The target was a eukaryotic peptidylprolyl isomerase.

Target sequence: MSAFVPVPGCATRFRVLNQAPPSAPVVERGDVVVVHAKGVVKETQKTFWSTKDPGQKPFEYTAGVGGVITGWDRGCLGARVGETRELDIPASEGYGAGGFPAWGIPPNGALVFEIEVLSVRGK

Starting minibinder: QSSREIFEDYMRQLRYYAEEYGDILALVMLLQALEAEMGDDPANAPYIEEFKRAVERYKKEIKNR

Predicted complex (target, then binder):
């Protein structure tokens, strides 16, 4: 595992948990990306959401356009298909002062996301 | 808390996370939570269908910004 490094222009930091082949496609702005993801409240270490739970499926989103929280959206740019990243997301780049009580994320809750890039459509 | 009140609370949250964050993940998570809370009662199907339509409208708006 590598050390945490900052996501450019963000307070979010990431590290690579599993490297992808250097020839694998890269997530870029505008790409439709399919991932497995697990979200954890950092302070409590409680998992609040996982695509690998029974009845769940991989999550699809458009990268780099603000369609997910800032720490995730910017933190996955540059990842390669097959890579798993751990994102350490402060609340300001997550759900902020309001949190997400329906899913157990408290006010000002920092998040840890493990995101495995499964595919980038058309690449 | 009545089914109507539950639905309205979820709609307020949906608007909040869509408008303040533009966050498609939050919309998906809210739908999952609503289905878990009220999906076992067939009488609630109209609420769930209306919520699904709202989720799709917000996803489209977020994608287009």
């Amino acid at each position: 595992m590598s050390a945490f490094v900052p996501v450019p222009g963000c307070a979010t930091r990431f590290r690579v948990l599993n490297q992808a082949p250097p020839s694998a496609p890269v997530v870029e702005r505008g790409d439709v990306v399919v991932v497995h993801a697990k979200g954890v409240v950092k302070e409590t270490q409680k998992t609040f959401w996982s695509t690998k739970d029974p009845g769940q499926k991989p999550f699809e989103y458009t990268a780099g356009v603000g369609g997910v929280i800032t720490g995730w959206d910017r933190g996955c740019l540059g990842a390669r298909v097959g890579e798993t990243r751990e994102l350490d997301i402060p609340a300001s780049e997550g759900y902020g002062a309001g949190g997400f009580p329906a899913w157990g994320i408290p006010p000002n809750g920092a998040l840890v996301f493990e995101i495995e890039v499964l595919s980038v459509r058309g690449k | 808390q009545s089914s109507r009140e539950i639905f309205e609370d979820y709609m307020r949250q949906l608007r909040y996370y869509a408008e303040e964050y533009g966050d498609i993940l939050a919309l998906v998570m809210l739908l999952q939570a609503l289905e878990a809370e009220m999906g076992d009662d067939p009488a609630n199907a109209p609420y769930i269908e209306e919520f699904k339509r709202a989720v799709e409208r917000y996803k489209k708006e977020i994608k287009n910004r």

All structures and effects on binding described here were computed, not measured.

The first design combined I24Y/L30F in the binder's second helix and was expected to be a weaker binder than the start. I24 had rested against target F59 and shared a backbone hydrogen bond with target G67, while L30 had leaned on target F100. The variant could not be placed reliably on the target. The aromatic rings may have been too bulky, but neither substitution could be blamed alone. The start remained the working design.

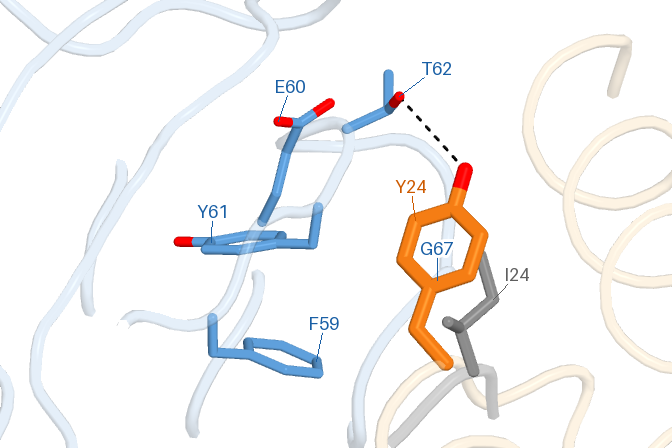
I24Y beside target F59, Y61 and G67, with the old side chain in gray, the new one in orange and target residues in blue. Only one of the repeated predictions is pictured each time, with dashes for its possible hydrogen bonds; only those that persist from model to model count as bonds in the text.

Y21I, in the first helix, was predicted to be advantageous. The tyrosine had lain against target Y95 and hydrogen-bonded to its backbone, and isoleucine kept only the packing. Binder D23 gained contact with target I69 and binder L25 with target W103, while binder M29 lost target F48, F100 and its backbone hydrogen bond to W103. A compact hydrophobic side chain apparently sufficed here, and may have let its neighbours settle better. Y21I entered the working design.

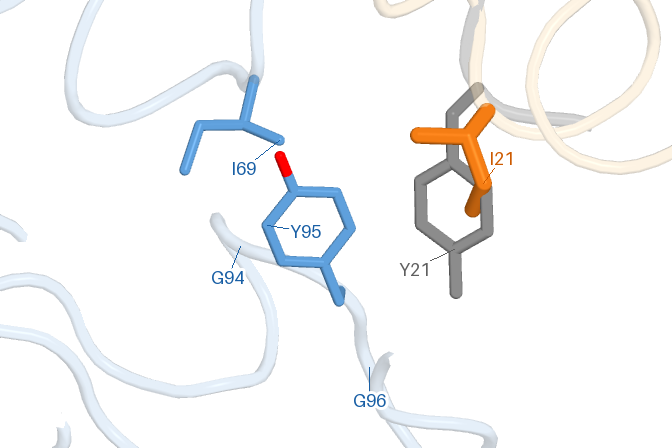
Y21I with target I69, G94 and Y95.

L25F, in the second helix, gave a design expected to bind more weakly. Leucine had sat in an aromatic pocket among target W49, F59, W72 and W103. Phenylalanine kept W49 and F59 and reached target V68, but lost W72 and W103. The backbone hydrogen bond to target G67 moved from binder I24 to F25, and binder Y16 gained bonds to the backbone of target Y95 and G98. The rigid ring probably fitted the pocket less well and shifted the binder.

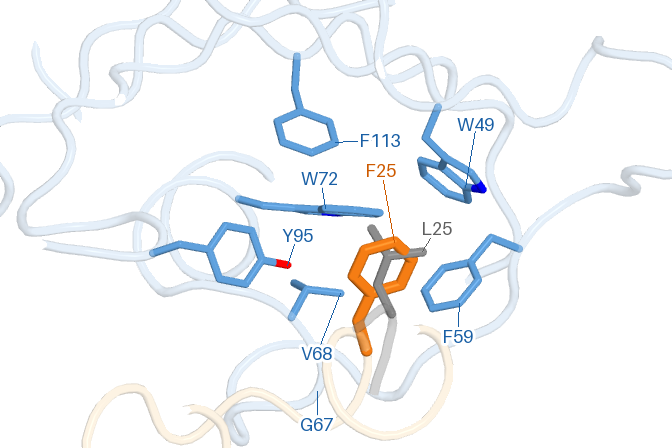
L25F among target W49, F59, V68 and W72.

Further along that helix, Q32N was predicted to be damaging. Glutamine had hydrogen-bonded to target Q56, whereas asparagine made no lasting contact, probably because its amide sits on a chain one carbon shorter. Binder M29 also lost target W49. Binder Y16 again bonded to target Y95 and G98, without making up the difference.

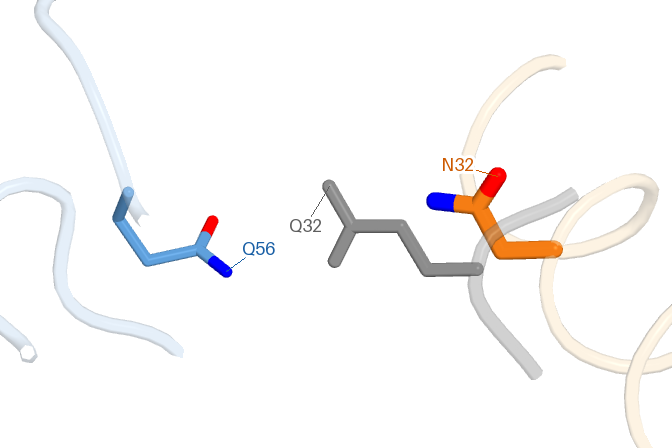
Q32N next to target Q56.

The design carrying I24E/M29E, both in the second helix, was expected to be a much weaker binder. I24 had covered target F59, and M29 had lain across target W49 and W103. With the glutamates, no dependable model of the complex emerged. Burying a carboxylate against aromatic rings strips away its water with little in return, a plausible cost at either position.

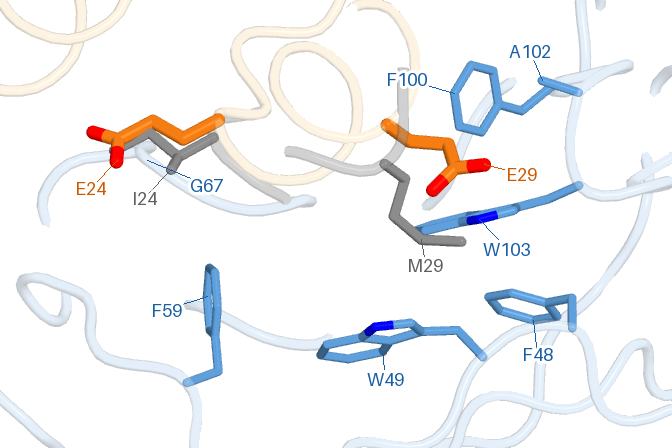
I24E/M29E with target W49, F59, G67 and W103.

L25Y was predicted to be severely damaging. Leucine's contacts with target W49, F59, W72 and W103 gave way to a complex with no well-defined arrangement. Tyrosine differs from the phenylalanine tried earlier only by a hydroxyl, so the larger penalty may have come from adding a polar group and extra length to a ring that already suited the pocket poorly.

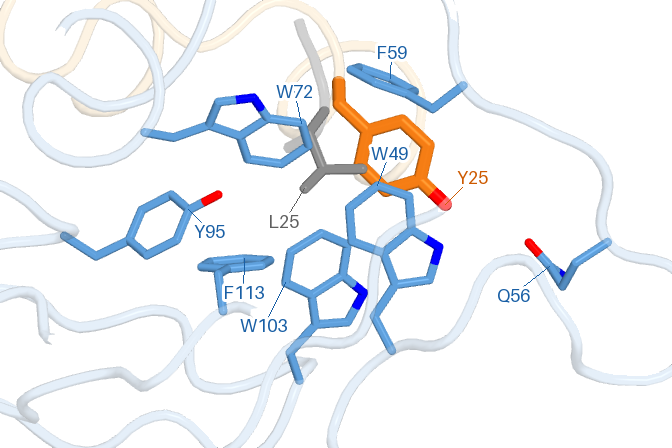
L25Y among target W49, F59, W72 and W103.

In the loop between the first two helices, D23E was expected to weaken binding. Aspartate had nestled against target V68, I69 and Y95 and hydrogen-bonded to Y95. Glutamate kept all of this and added a bond to the I69 backbone. Binder M29 regained its earlier contacts with target F48, F100 and W103, while binder L25 lost W103. These contacts did not readily explain the result, though the longer side chain may have nudged L25 out of place.

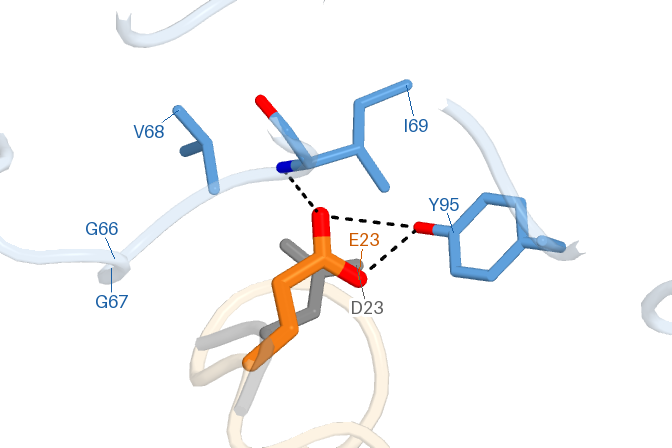
D23E beside target V68, I69 and Y95.

A weaker binder was also expected from Q32H. The hydrogen bond to target Q56 disappeared, and histidine found no stable partner, although binder Y16 once more engaged target Y95 and G98. Histidine can form hydrogen bonds, but its ring probably lacked the reach and flexibility of glutamine.

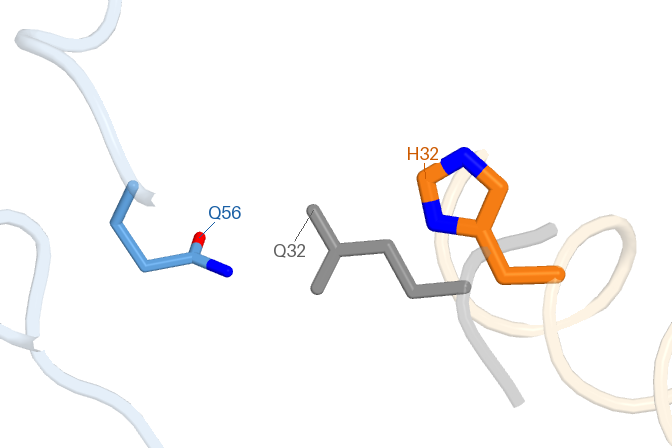
Q32H next to target Q56.

Q32E, which kept the side chain's length but exchanged its amide for a carboxylate, was predicted to be damaging. Glutamate only grazed target Q56, where glutamine had formed a hydrogen bond, and binder M29 picked up target F100. Length alone was therefore unlikely to be enough, and the amide's neutrality or ability to donate a hydrogen bond may have mattered. The working design still carried only Y21I.

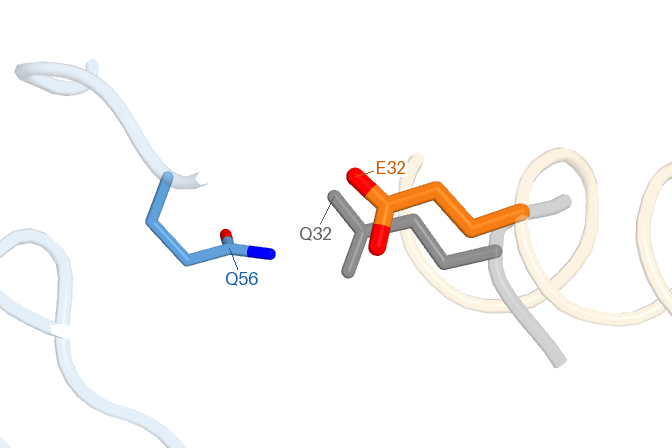
Q32E next to target Q56.

With I24T/M29G in the second helix, the design was expected to be a much stronger binder. Threonine gave up isoleucine's packing against target F59, but kept the backbone hydrogen bond to target G67 and added another to the same residue's backbone. Glycine only brushed target W49 and W103, where methionine had packed, and binder Q32 came to rest on W49. A small hydroxyl-bearing side chain suits exposed loop backbone, and removing methionine may have let the helix sit closer, but the two effects were not separated. Both substitutions were carried forward.

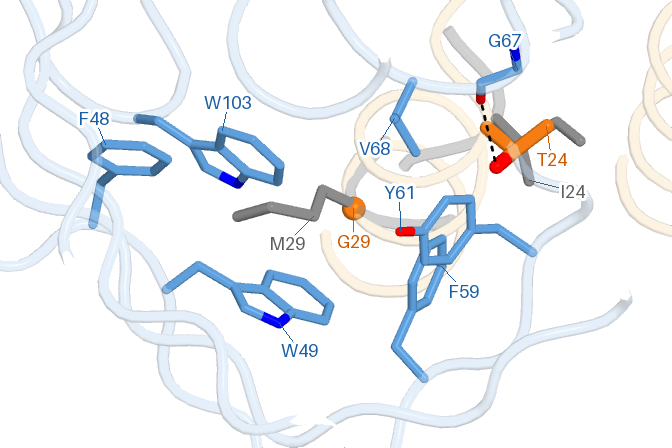
I24T/M29G with target W49, F59, G67 and W103.

On this new working design, Q32W was predicted to be highly damaging. Glutamine had touched target W49 and hydrogen-bonded to target Q56. Tryptophan lay against both and against target W103, but lacked the bond. As with the other replacements at this position, losing that bond was a likely cost, and the large ring may also have crowded the interface.

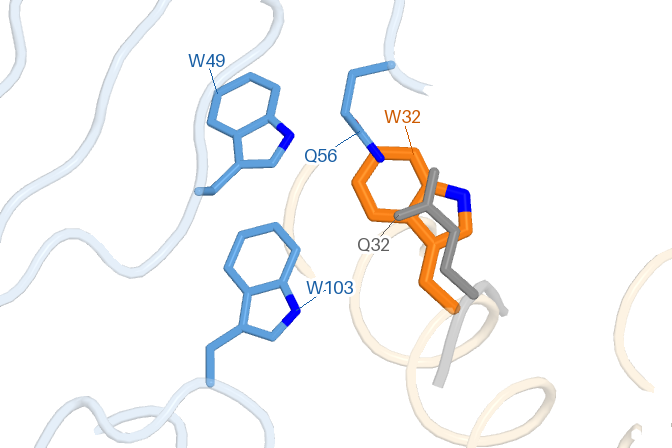
Q32W among target W49, Q56 and W103.

L25K/L30M, again in the second helix, was expected to give a far weaker binder. L25 had been surrounded by target W49, F59, W72, W103 and F113, and L30 had touched target F100. The variant had no trustworthy bound structure. A charged lysine in the hydrophobic pocket was the likelier cause, although methionine's share remained unknown.

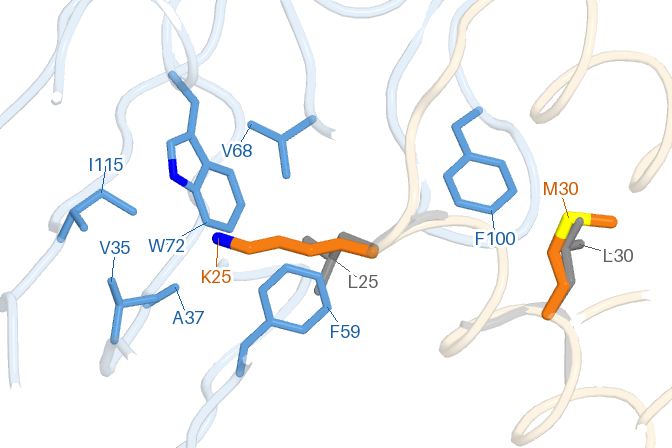
L25K/L30M laid onto the working design's pose, with target F59, V68, W72 and F100.

G39A, in the loop after the second helix, was predicted to be tolerated, leaving binding about the same. Neither residue made a persistent contact with the target, so the added methyl group presumably had little to act on. It was not kept.

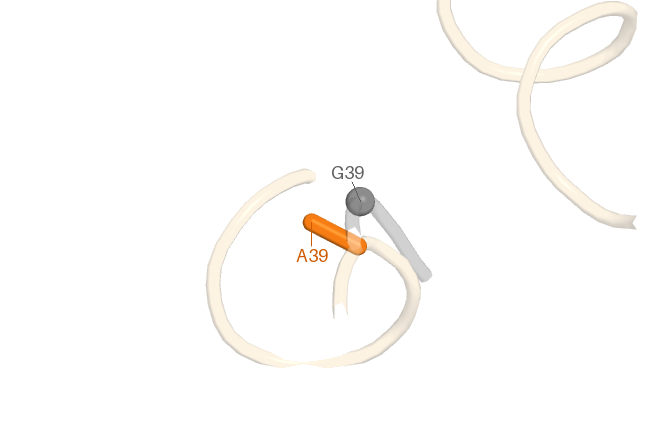
G39A, with no target residue close enough to be drawn.

The second-helix substitution V28L was predicted to be advantageous. Valine had only skimmed target W49 and F59, whereas leucine packed against F59, although binder Q32 lost its contact with W49. The extra carbon probably provided the reach to cover the ring that binder I24 had once contacted. V28L joined the working design.

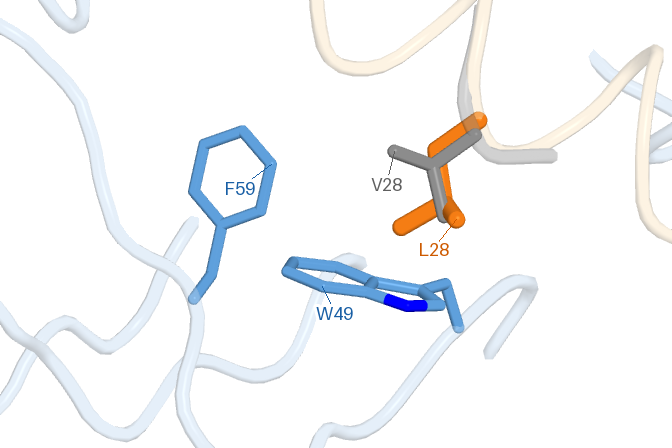
V28L beside target W49 and F59.

In the third helix, A45Q/K63L produced a design expected to be a stronger binder. Position 45 had no steady contact with the target before or after. K63 had lightly touched target T62, and leucine made similarly faint contact with target T62, V65 and G67. An uncharged side chain may have suited this edge of the site, but such marginal contacts explained little, and neither substitution was tried alone. Both were kept.

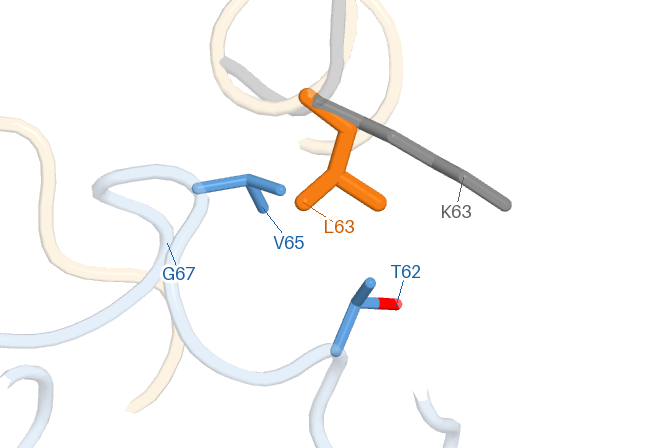
K63L near target T62, V65 and G67.

D23E, tried again on the updated working design, was predicted to be strongly damaging. Aspartate by now hydrogen-bonded to the backbone of target I69 as well as to target Y95. Glutamate kept the packing and the Y95 bond but lost the bond to I69. Binder Y17 and I21 both came off Y95, and Y17 lost its bond to the backbone of target G99. New contacts from binder L25 to target V68, and from binder L28 to target W49 and W103, did not compensate. The longer side chain seemed to lever the first helix away, and aspartate was retained.

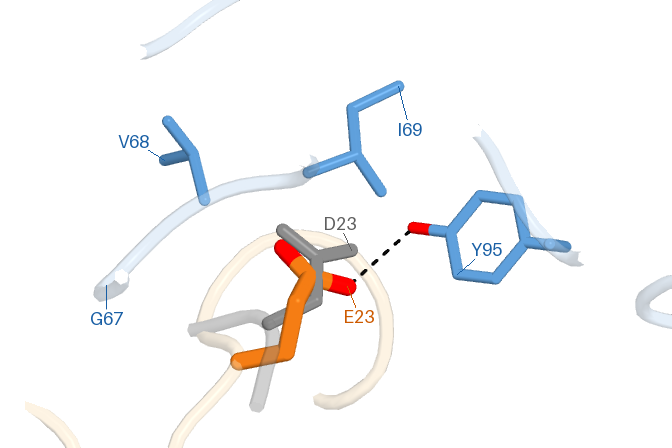
D23E with target G67, V68, I69 and Y95.

The best design overall carried Y21I/I24T/V28L/M29G/A45Q/K63L. It was expected to be a much stronger binder than the start, and its interface was modelled with confidence.

Final sequence: QSSREIFEDYMRQLRYYAEEIGDTLALLGLLQALEAEMGDDPANQPYIEEFKRAVERYKKEILNR

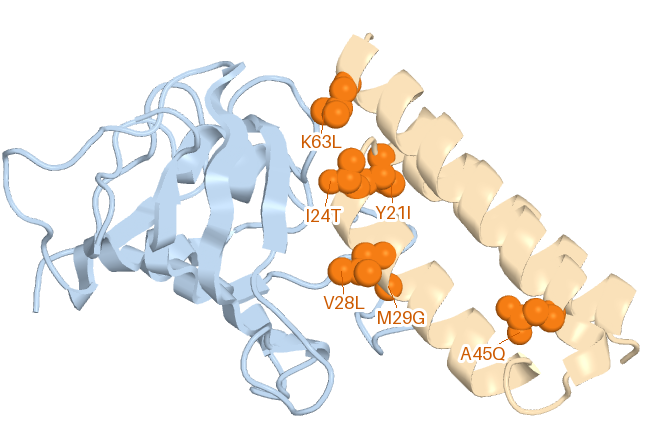
The final complex, with the target in pale blue, the binder in pale orange and side chains that differ from the start as orange spheres.

Taken together, the predictions favored aliphatic side chains against the target's aromatic residues, bordered by closely fitted hydrogen bonds. Binder L25 occupied the pocket of target W49, F59, W72, W103 and F113, and binder L28 covered F59. Binder Y17 and I21 lay against target Y95, and binder Y17, A26 and L30 against target F100. The preferred polar residues on the binder were aspartate at 23 for target I69 and Y95, glutamine at 32 for target Q56, and threonine at 24 for target G67, the last favored together with glycine at 29.

The predictions argued against aromatic rings at binder position 25, a longer acid at 23, and replacements at 32 that gave up the bond to target Q56. Charges at binder positions 24, 25 and 29 and rings at 24 and 30 also fared poorly, though only paired substitutions tested them. Side chains matched in length and polarity to their site were favored over those that simply added bulk.